Designing a nanobody against a DUF2622 domain-containing protein

The target is a DUF2622 domain-containing protein, and the sequence used may be just one domain of it: MAQFVTRVELLNASSDDYEKLHGEMKKRFFERNISGDDGKTYTLPTATYSIDSSLPIEEVRNSAVSAAAETGKVAWVITSGSTLSWSLPIEQ

The starting binder is a nanobody (VHH): QVQLVETGGGLVQAGGSLRLSCVASGGTFRLESVGWFRQAPGKERDFVAGIIWSSGTTYYQDSVKGRFTISRDNAKNTVYLQMNSLKPEDTAVYYCKALWTPISNPNDWQTVWGRGTLVTVSS

Computed backbone of the complex, before any changes:
């Protein structure tokens, strides 16, 4: 079980395209927040998602690619399973 | 609100098969996606298989591909996990997790876990 962070950028996309993306990512159990070691939940930047999964990182990436494909837009996707440090607001 | 109940667990010999069911009930709702997870003793809860309700798209953990099949019965709000060629390593409590929305507020995305069903695979 690892924590992954995925950032998705849709090219030439509207806000409606990103709302579609958010829904498709949520259907695949991605979240738009991240839990810290302090037990608090933080808001991730635009189109940045976290997931706790035992899937290989390539399958996590592929799940995000599948979600982005539902928008019909060209997408750039990056997934990391590495240690993270952040400056983010606590989710309200 | 929505409750999930898993059934179909039990004791089976290695090489055998089981079919798990996850029934969603409670009010008026739409399922958006359902996943099966499993937790072996002393380990974290681990993703097994998932299905996206509207499209029927399925996806699987690598270790179960070709052996397990997730499916749904839309009319019964039920998801199945057909488990074939079972191995002792598949021994775990199996949970379903659903993402759902109330019919009255389709933007109110909710998640819920089932209580789990124990699967024991003996050698």

The site combines a helical stretch carrying target K26, K27 and R28 with nearby loop residues, including F29, E31, S54 and L55. Numbering runs sequentially along each chain and follows no antibody scheme. All structures and binding changes here are computed predictions, not experimental observations. Each variant is made from, and compared with, the best design so far, called the incumbent. Substitutions are always in the binder.

Binder G35 in CDR1 only grazes target F29, while K97 in CDR3 rests against that ring. What do G35D and K97Y do together? The variant is predicted to bind more weakly, so the starting design stays. It cannot be placed reliably on the target, which leaves no contacts to show which substitution matters.

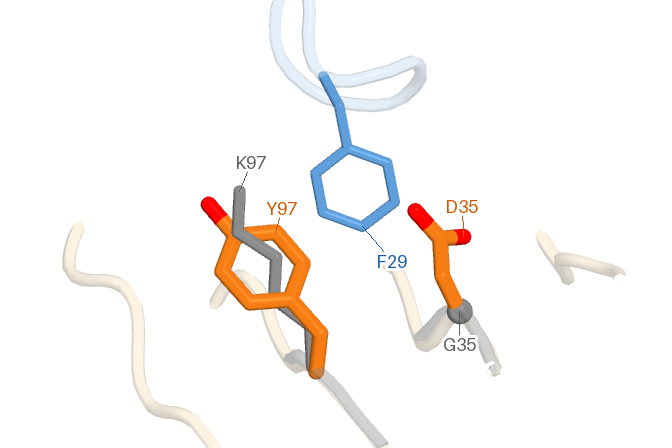
K97Y and G35D are overlaid on the earlier pose near target F29, with old side chains gray, new ones orange and target residues blue. In every panel, a dashed line is a polar contact in that particular model; the discussion ignores those that don't recur across predictions.

Binder E32 in CDR1 brushes target K27, G35 brushes F29, and Y59 in CDR2 lightly meets K27, R28 and F29. How do E32Y, G35L and Y59G fare? Weaker binding is predicted, and they are dropped. No dependable complex emerges. Crowding at position 35 is possible, but three simultaneous changes leave the cause open.

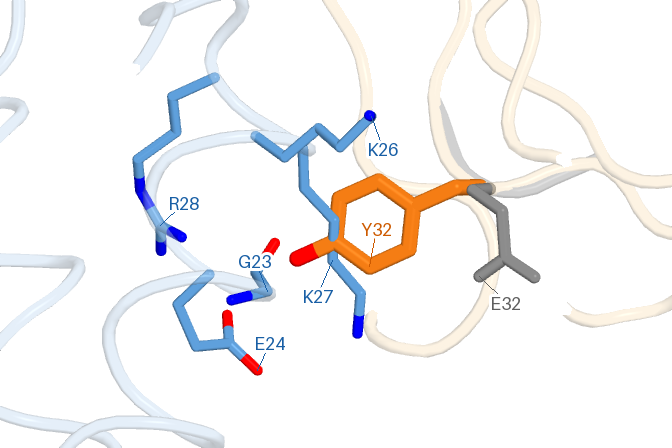
E32Y is overlaid on the earlier pose near target K26, K27 and R28.

Binder I52 in CDR2 lies against target K27. What follows from I52L alone? This variant is predicted to bind more weakly and is set aside, its position on the target uncertain. Leucine matches isoleucine in size and greasiness but branches farther from the backbone, so shape seems to matter here.

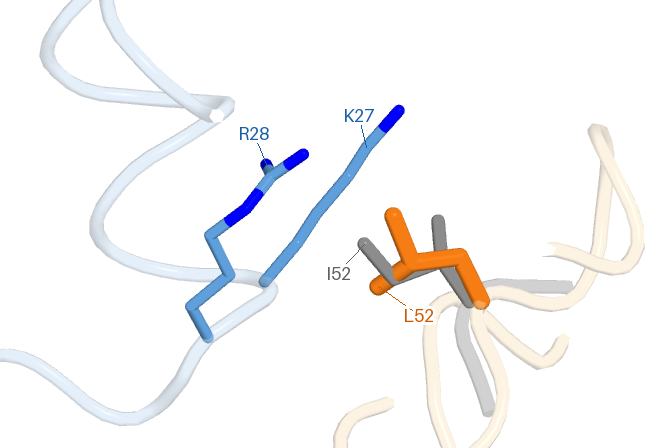
I52L is shown with target K27 and R28.

Binder S54 in CDR2 just reaches target K27, and T111 in CDR3 has no steady partner. What happens with S54D and T111D? The pair is predicted to bind more tightly and becomes the incumbent. D54 forms a salt bridge with target K27, while D111 sits near the like-charged target E31. Binder F37 and L99 gain contact with target F29, and Y59 hydrogen-bonds to the K27 backbone. Matching an acid to this basic helix plausibly helps, though neither substitution is tested alone.

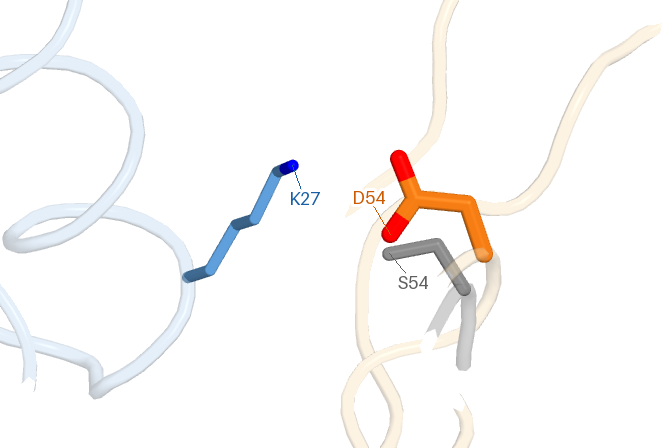
S54D is shown with target K27.

In this incumbent, binder I52 touches both target K27 and R28. How does I52L do in this setting? Again the prediction is weaker binding, with no trustworthy placement, and isoleucine stays. The same result in two backgrounds strengthens the inference that its branching suits the spot.

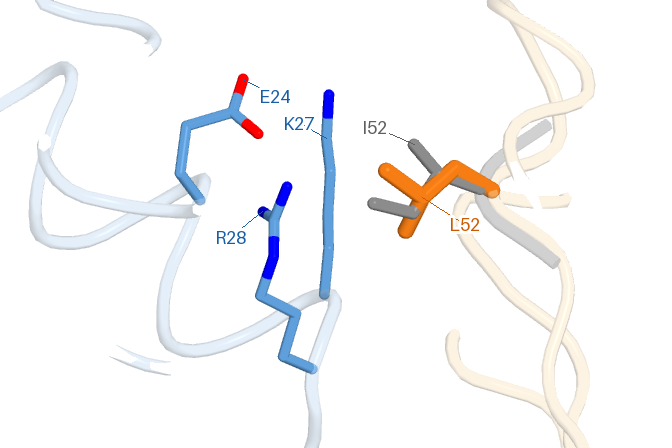
I52L is shown with target E24, K27 and R28.

Binder S33 in CDR1 sits against target K27 and hydrogen-bonds to its backbone, while I52 meets K27 and R28. What comes of S33I with I52Y? The variant is predicted to bind far more weakly and is discarded. Its contacts are unresolved, but isoleucine lacks serine's hydroxyl, and both new side chains are larger, so they may crowd the helix.

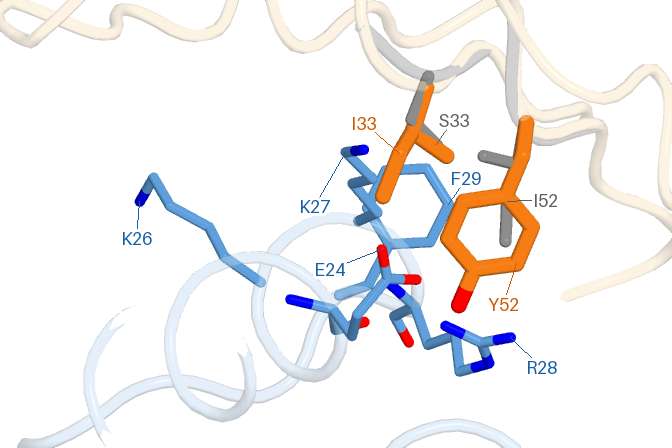
I52Y and S33I are overlaid on the earlier pose near target K27, R28 and F29.

Binder E32 skims target K27, I52 contacts K27 and R28, and L99 in CDR3 lies across K26, K27 and F29. What is the effect of E32L, I52L and L99Q? Predicted binding is much weaker, and the incumbent holds. No reliable arrangement is found. I52L is already unfavorable alone, so this says little about glutamine at 99.

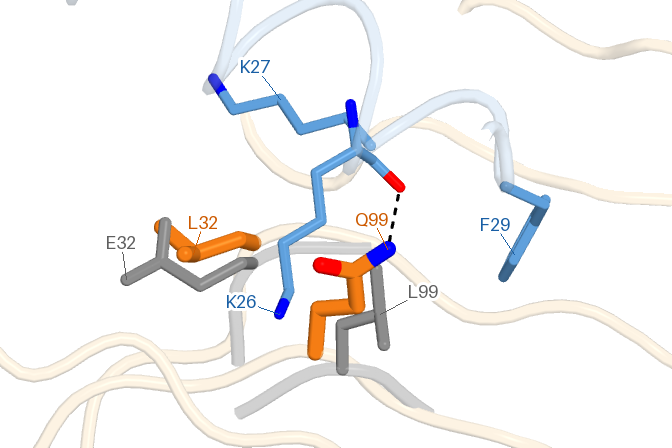
L99Q and E32L are shown with target K26, K27 and F29.

Binder S33 bonds to the target K27 backbone, K97 leans on F29, and L99 touches K26, K27 and F29. Where do S33D, K97T and L99F lead? They give a variant expected to bind far more weakly, and none is kept. With no credible bound structure the cause is unclear, although altering three central contacts at once may spoil the fit.

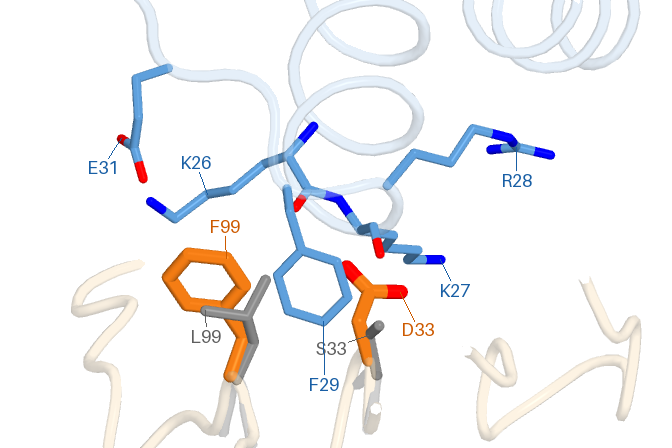
L99F and S33D are overlaid on the earlier pose near target K26, K27 and F29.

Binder G35 has marginal contact with target F29, and W109 in CDR3 covers K26 and K27. What about G35P with W109T? Much weaker binding is predicted, so both are dropped. The binder's placement is uncertain. Threonine probably cannot replace a broad ring against the lysines' hydrocarbon stems, and proline may distort the binder's backbone.

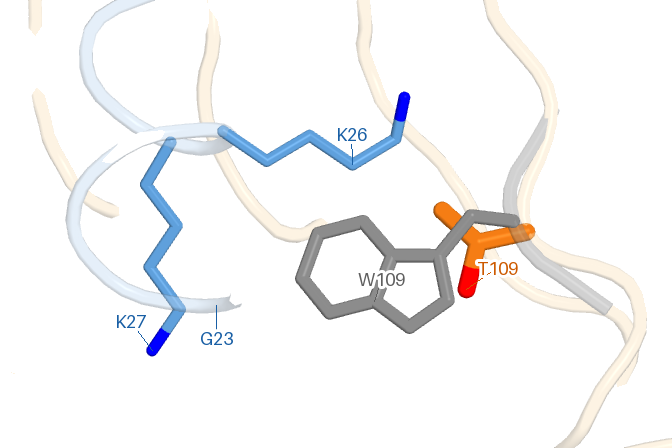
W109T is overlaid on the earlier pose near target G23, K26 and K27.

Binder E32 and S33 both meet target K27, the first faintly and the second closely, with a backbone hydrogen bond. How do E32Q and S33L perform? The variant is predicted to bind far more weakly, leaving the incumbent in place. It yields no dependable contacts. Every replacement of S33 has accompanied a large loss, suggesting a need for a small hydrogen-bonding residue, though none was made alone.

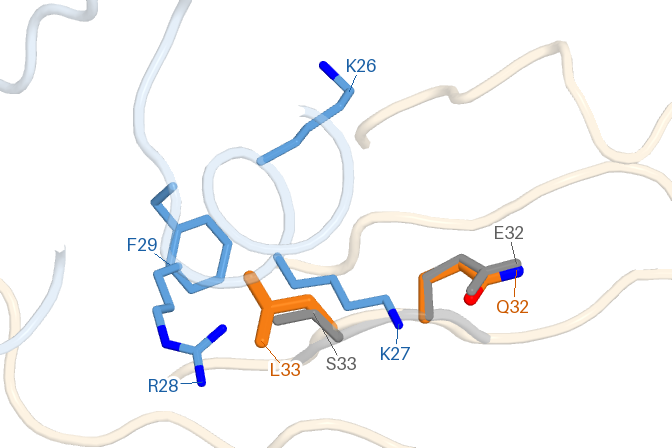
S33L and E32Q are overlaid on the earlier pose near target K26, K27, R28 and F29.

Binder V34 in CDR1 grazes target F29, I52 rests on K27 and R28, and D54 pairs with K27. What results from V34I, I52F and D54P? Predicted binding falls sharply, and the variant is rejected. The complex is poorly defined, but proline cannot keep the salt bridge, and phenylalanine may be another poor shape for position 52.

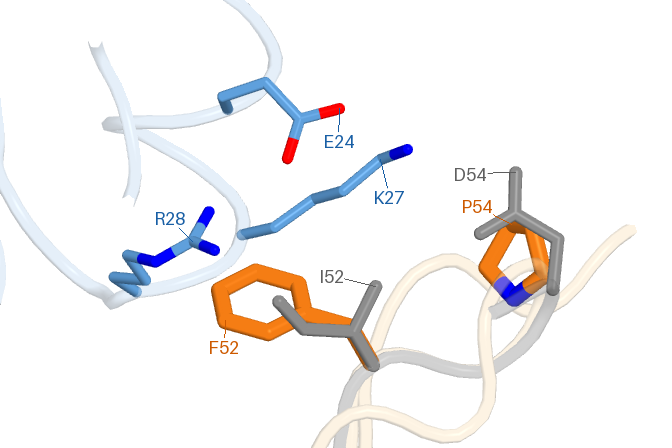
I52F and D54P are overlaid on the earlier pose near target E24, K27 and R28.

Binder L99 makes nonpolar contact with target K26, K27 and F29. What does L99N do by itself? This variant is predicted to bind far more tightly and takes over as incumbent. N99 stays against target K26 and hydrogen-bonds to its backbone. Binder K97 gains a salt bridge with target E31 while nearing the like-charged K26, and D111 settles against K26. Meanwhile, binder I52 loses its contact with K27, and Y59 gives up its backbone bond and its close contact with R28. The gain belongs to this one substitution, probably because a short amide can reach the backbone while letting its neighbors find new partners.

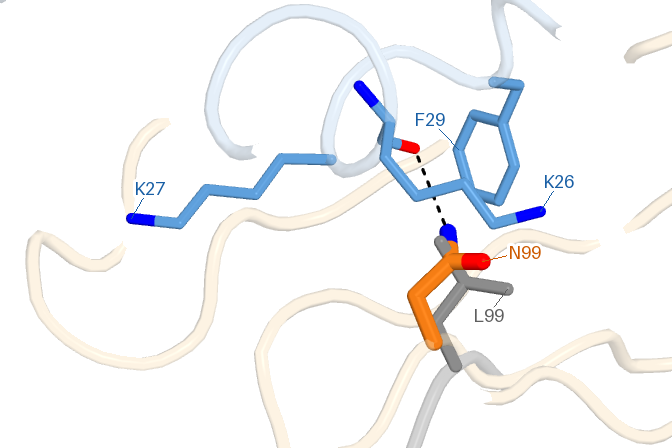
L99N is shown with target K26, K27 and F29.

Binder G35 lightly touches target F29, and Y59 now only brushes R28. What do G35S and Y59I bring? The variant is predicted to bind much more weakly and is not kept. S35 still just grazes target F29, while I59 presses on F29 and L55, and the binder shifts. It gains contacts, including a salt bridge from E32 to target K27, but framework F37 leaves target F29, and E44 and D46 leave target M1. The new contacts apparently do not repay the lost ones.

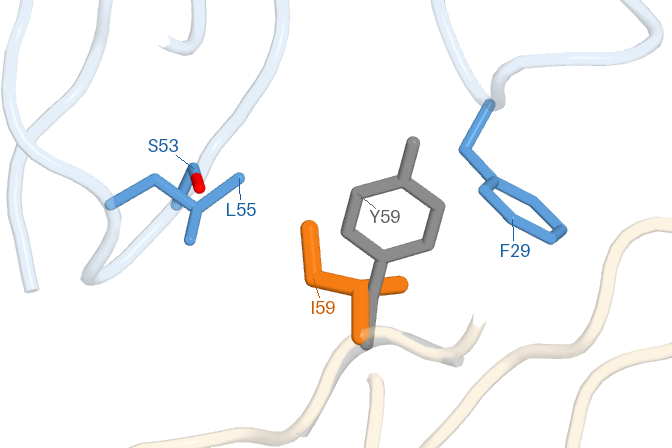
Y59I is shown near target F29, S53 and L55, with the old binder overlaid on the new pose.

The binder's own F29 in CDR1 has no steady target contact, G50 in CDR2 skims target F29, and Y59 skims R28. How do F29Y, G50S and Y59N turn out? Tighter binding is predicted, and all three enter the incumbent. S50 fits against target F29, N59 lightly meets target L55, and Y29 still has no steady partner. Binder F47 trades target F29 for L55. Serine may fill a small gap beside the ring, but its contribution is not isolated.

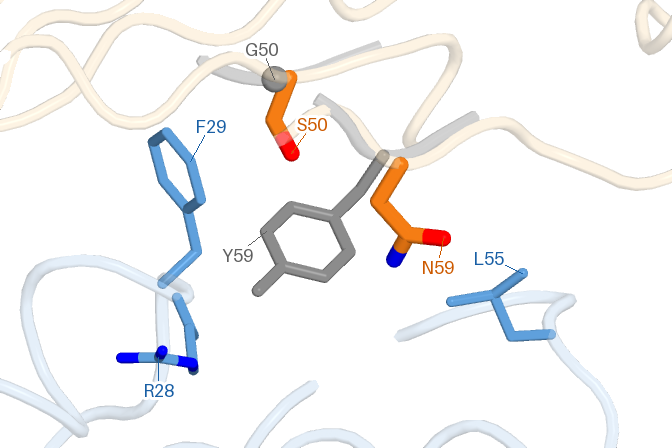
G50S and Y59N are shown with target R28, F29 and L55.

Binder S50 contacts target F29, N99 bonds to the K26 backbone, and D111 now forms a salt bridge with K26 while lying near E31. What happens with S50G, N99L and D111E? The variant is predicted to bind far more weakly, so the incumbent stands. G50 scarcely reaches target F29. L99 touches K26, K27 and F29 without the hydrogen bond, and E111 loses the salt bridge yet remains near E31. Undoing L99N is a likely contributor, given its effect alone.

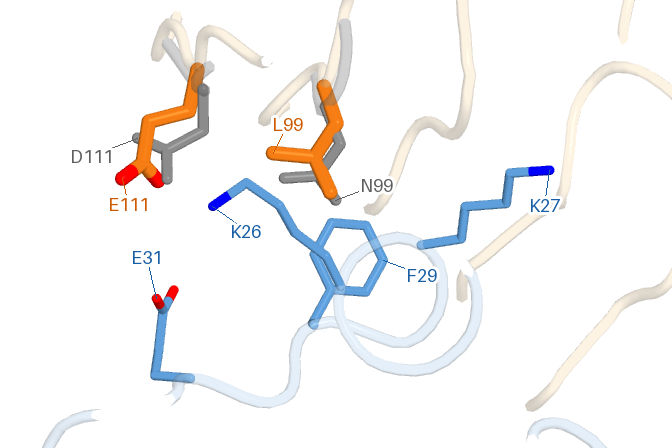
N99L and D111E are shown with target K26, K27, F29 and E31.

Binder I52 lies against target R28, while N99 and D111 engage the backbone and charge of K26. What is the result of I52N, N99W and D111N? Much weaker binding is computed, and none carries forward. There is no reliable structure to inspect, but tryptophan may be too bulky at 99, and a neutral residue at 111 cannot form a salt bridge.

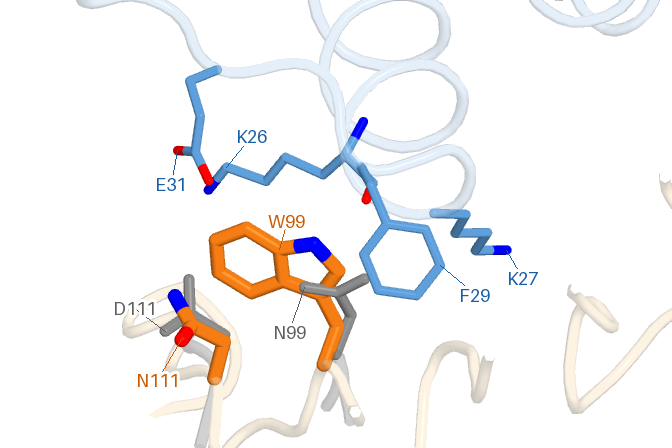
N99W and D111N are shown with target K26, K27, F29 and E31.

Binder N99 bonds to target K26, P102 in CDR3 has no steady partner, and W109 spans G23, K26 and K27. How do N99L, P102S and W109Y compare? This variant is predicted to bind far more weakly and is dropped. L99 touches target K26 and K27 but loses the hydrogen bond, Y109 covers only G23 and K26, and S102 makes no steady contact. Binder E32 gains a salt bridge with K27, while D111 no longer fits closely against K26. A looser hold around K26 is a plausible explanation.

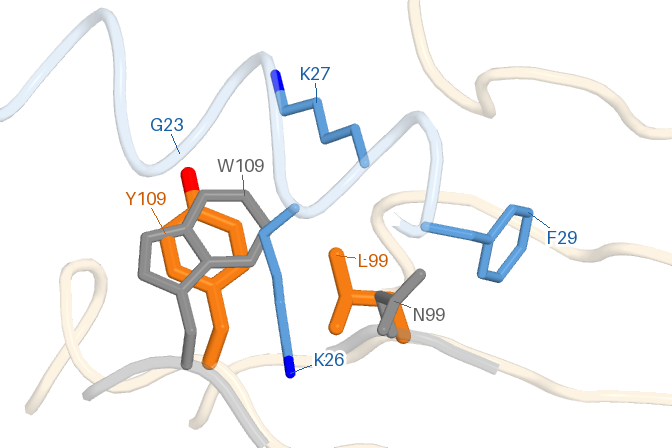
W109Y and N99L are shown with target G23, K26, K27 and F29.

The best design overall carries F29Y, G50S, S54D, Y59N, L99N and T111D. Its interface is confidently modelled, and it is predicted to bind far more tightly than the start.

Its sequence is: QVQLVETGGGLVQAGGSLRLSCVASGGTYRLESVGWFRQAPGKERDFVASIIWDSGTTNYQDSVKGRFTISRDNAKNTVYLQMNSLKPEDTAVYYCKANWTPISNPNDWQDVWGRGTLVTVSS

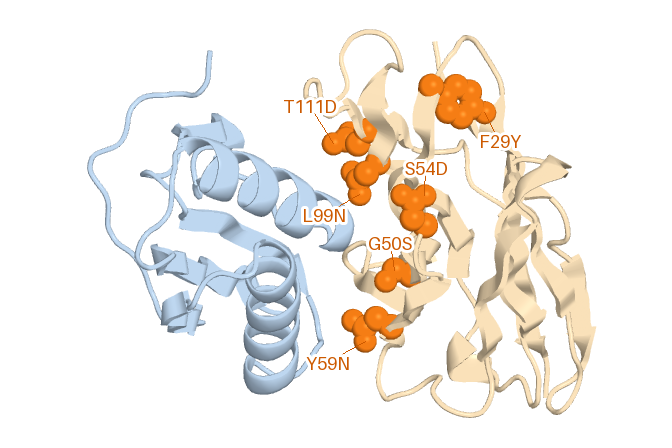
The final complex shows the target in pale blue and the binder in pale orange, with side chains that differ from the start as orange spheres.

The predictions favor a binder that hydrogen-bonds to the target's helical backbone and surrounds target K26 and F29. The clearest preferences, each tested alone, are asparagine over leucine at binder position 99, bonding to target K26, and isoleucine over leucine at 52, beside target R28. Combined substitutions also point to a small serine at 33 for the K27 backbone, a broad tryptophan at 109 over the lysines, a short acid at 111 for K26, and serine at 50 against target F29. Binder K97 touches that ring and pairs with target E31. D54 is retained, though its salt bridge is not among the final contacts.

The framework, never varied, completes the interface: binder F37 meets target F29, F47 meets L55, D46 hydrogen-bonds to target S54, and K65 pairs with E59. The predictions discourage bulky nonpolar residues at 99, other shapes at 52 and, less certainly, larger residues at 33, replacement of G35 and smaller residues at 109. They also give no reason to chase added contacts that come at the cost of the backbone bonds or the framework's hold.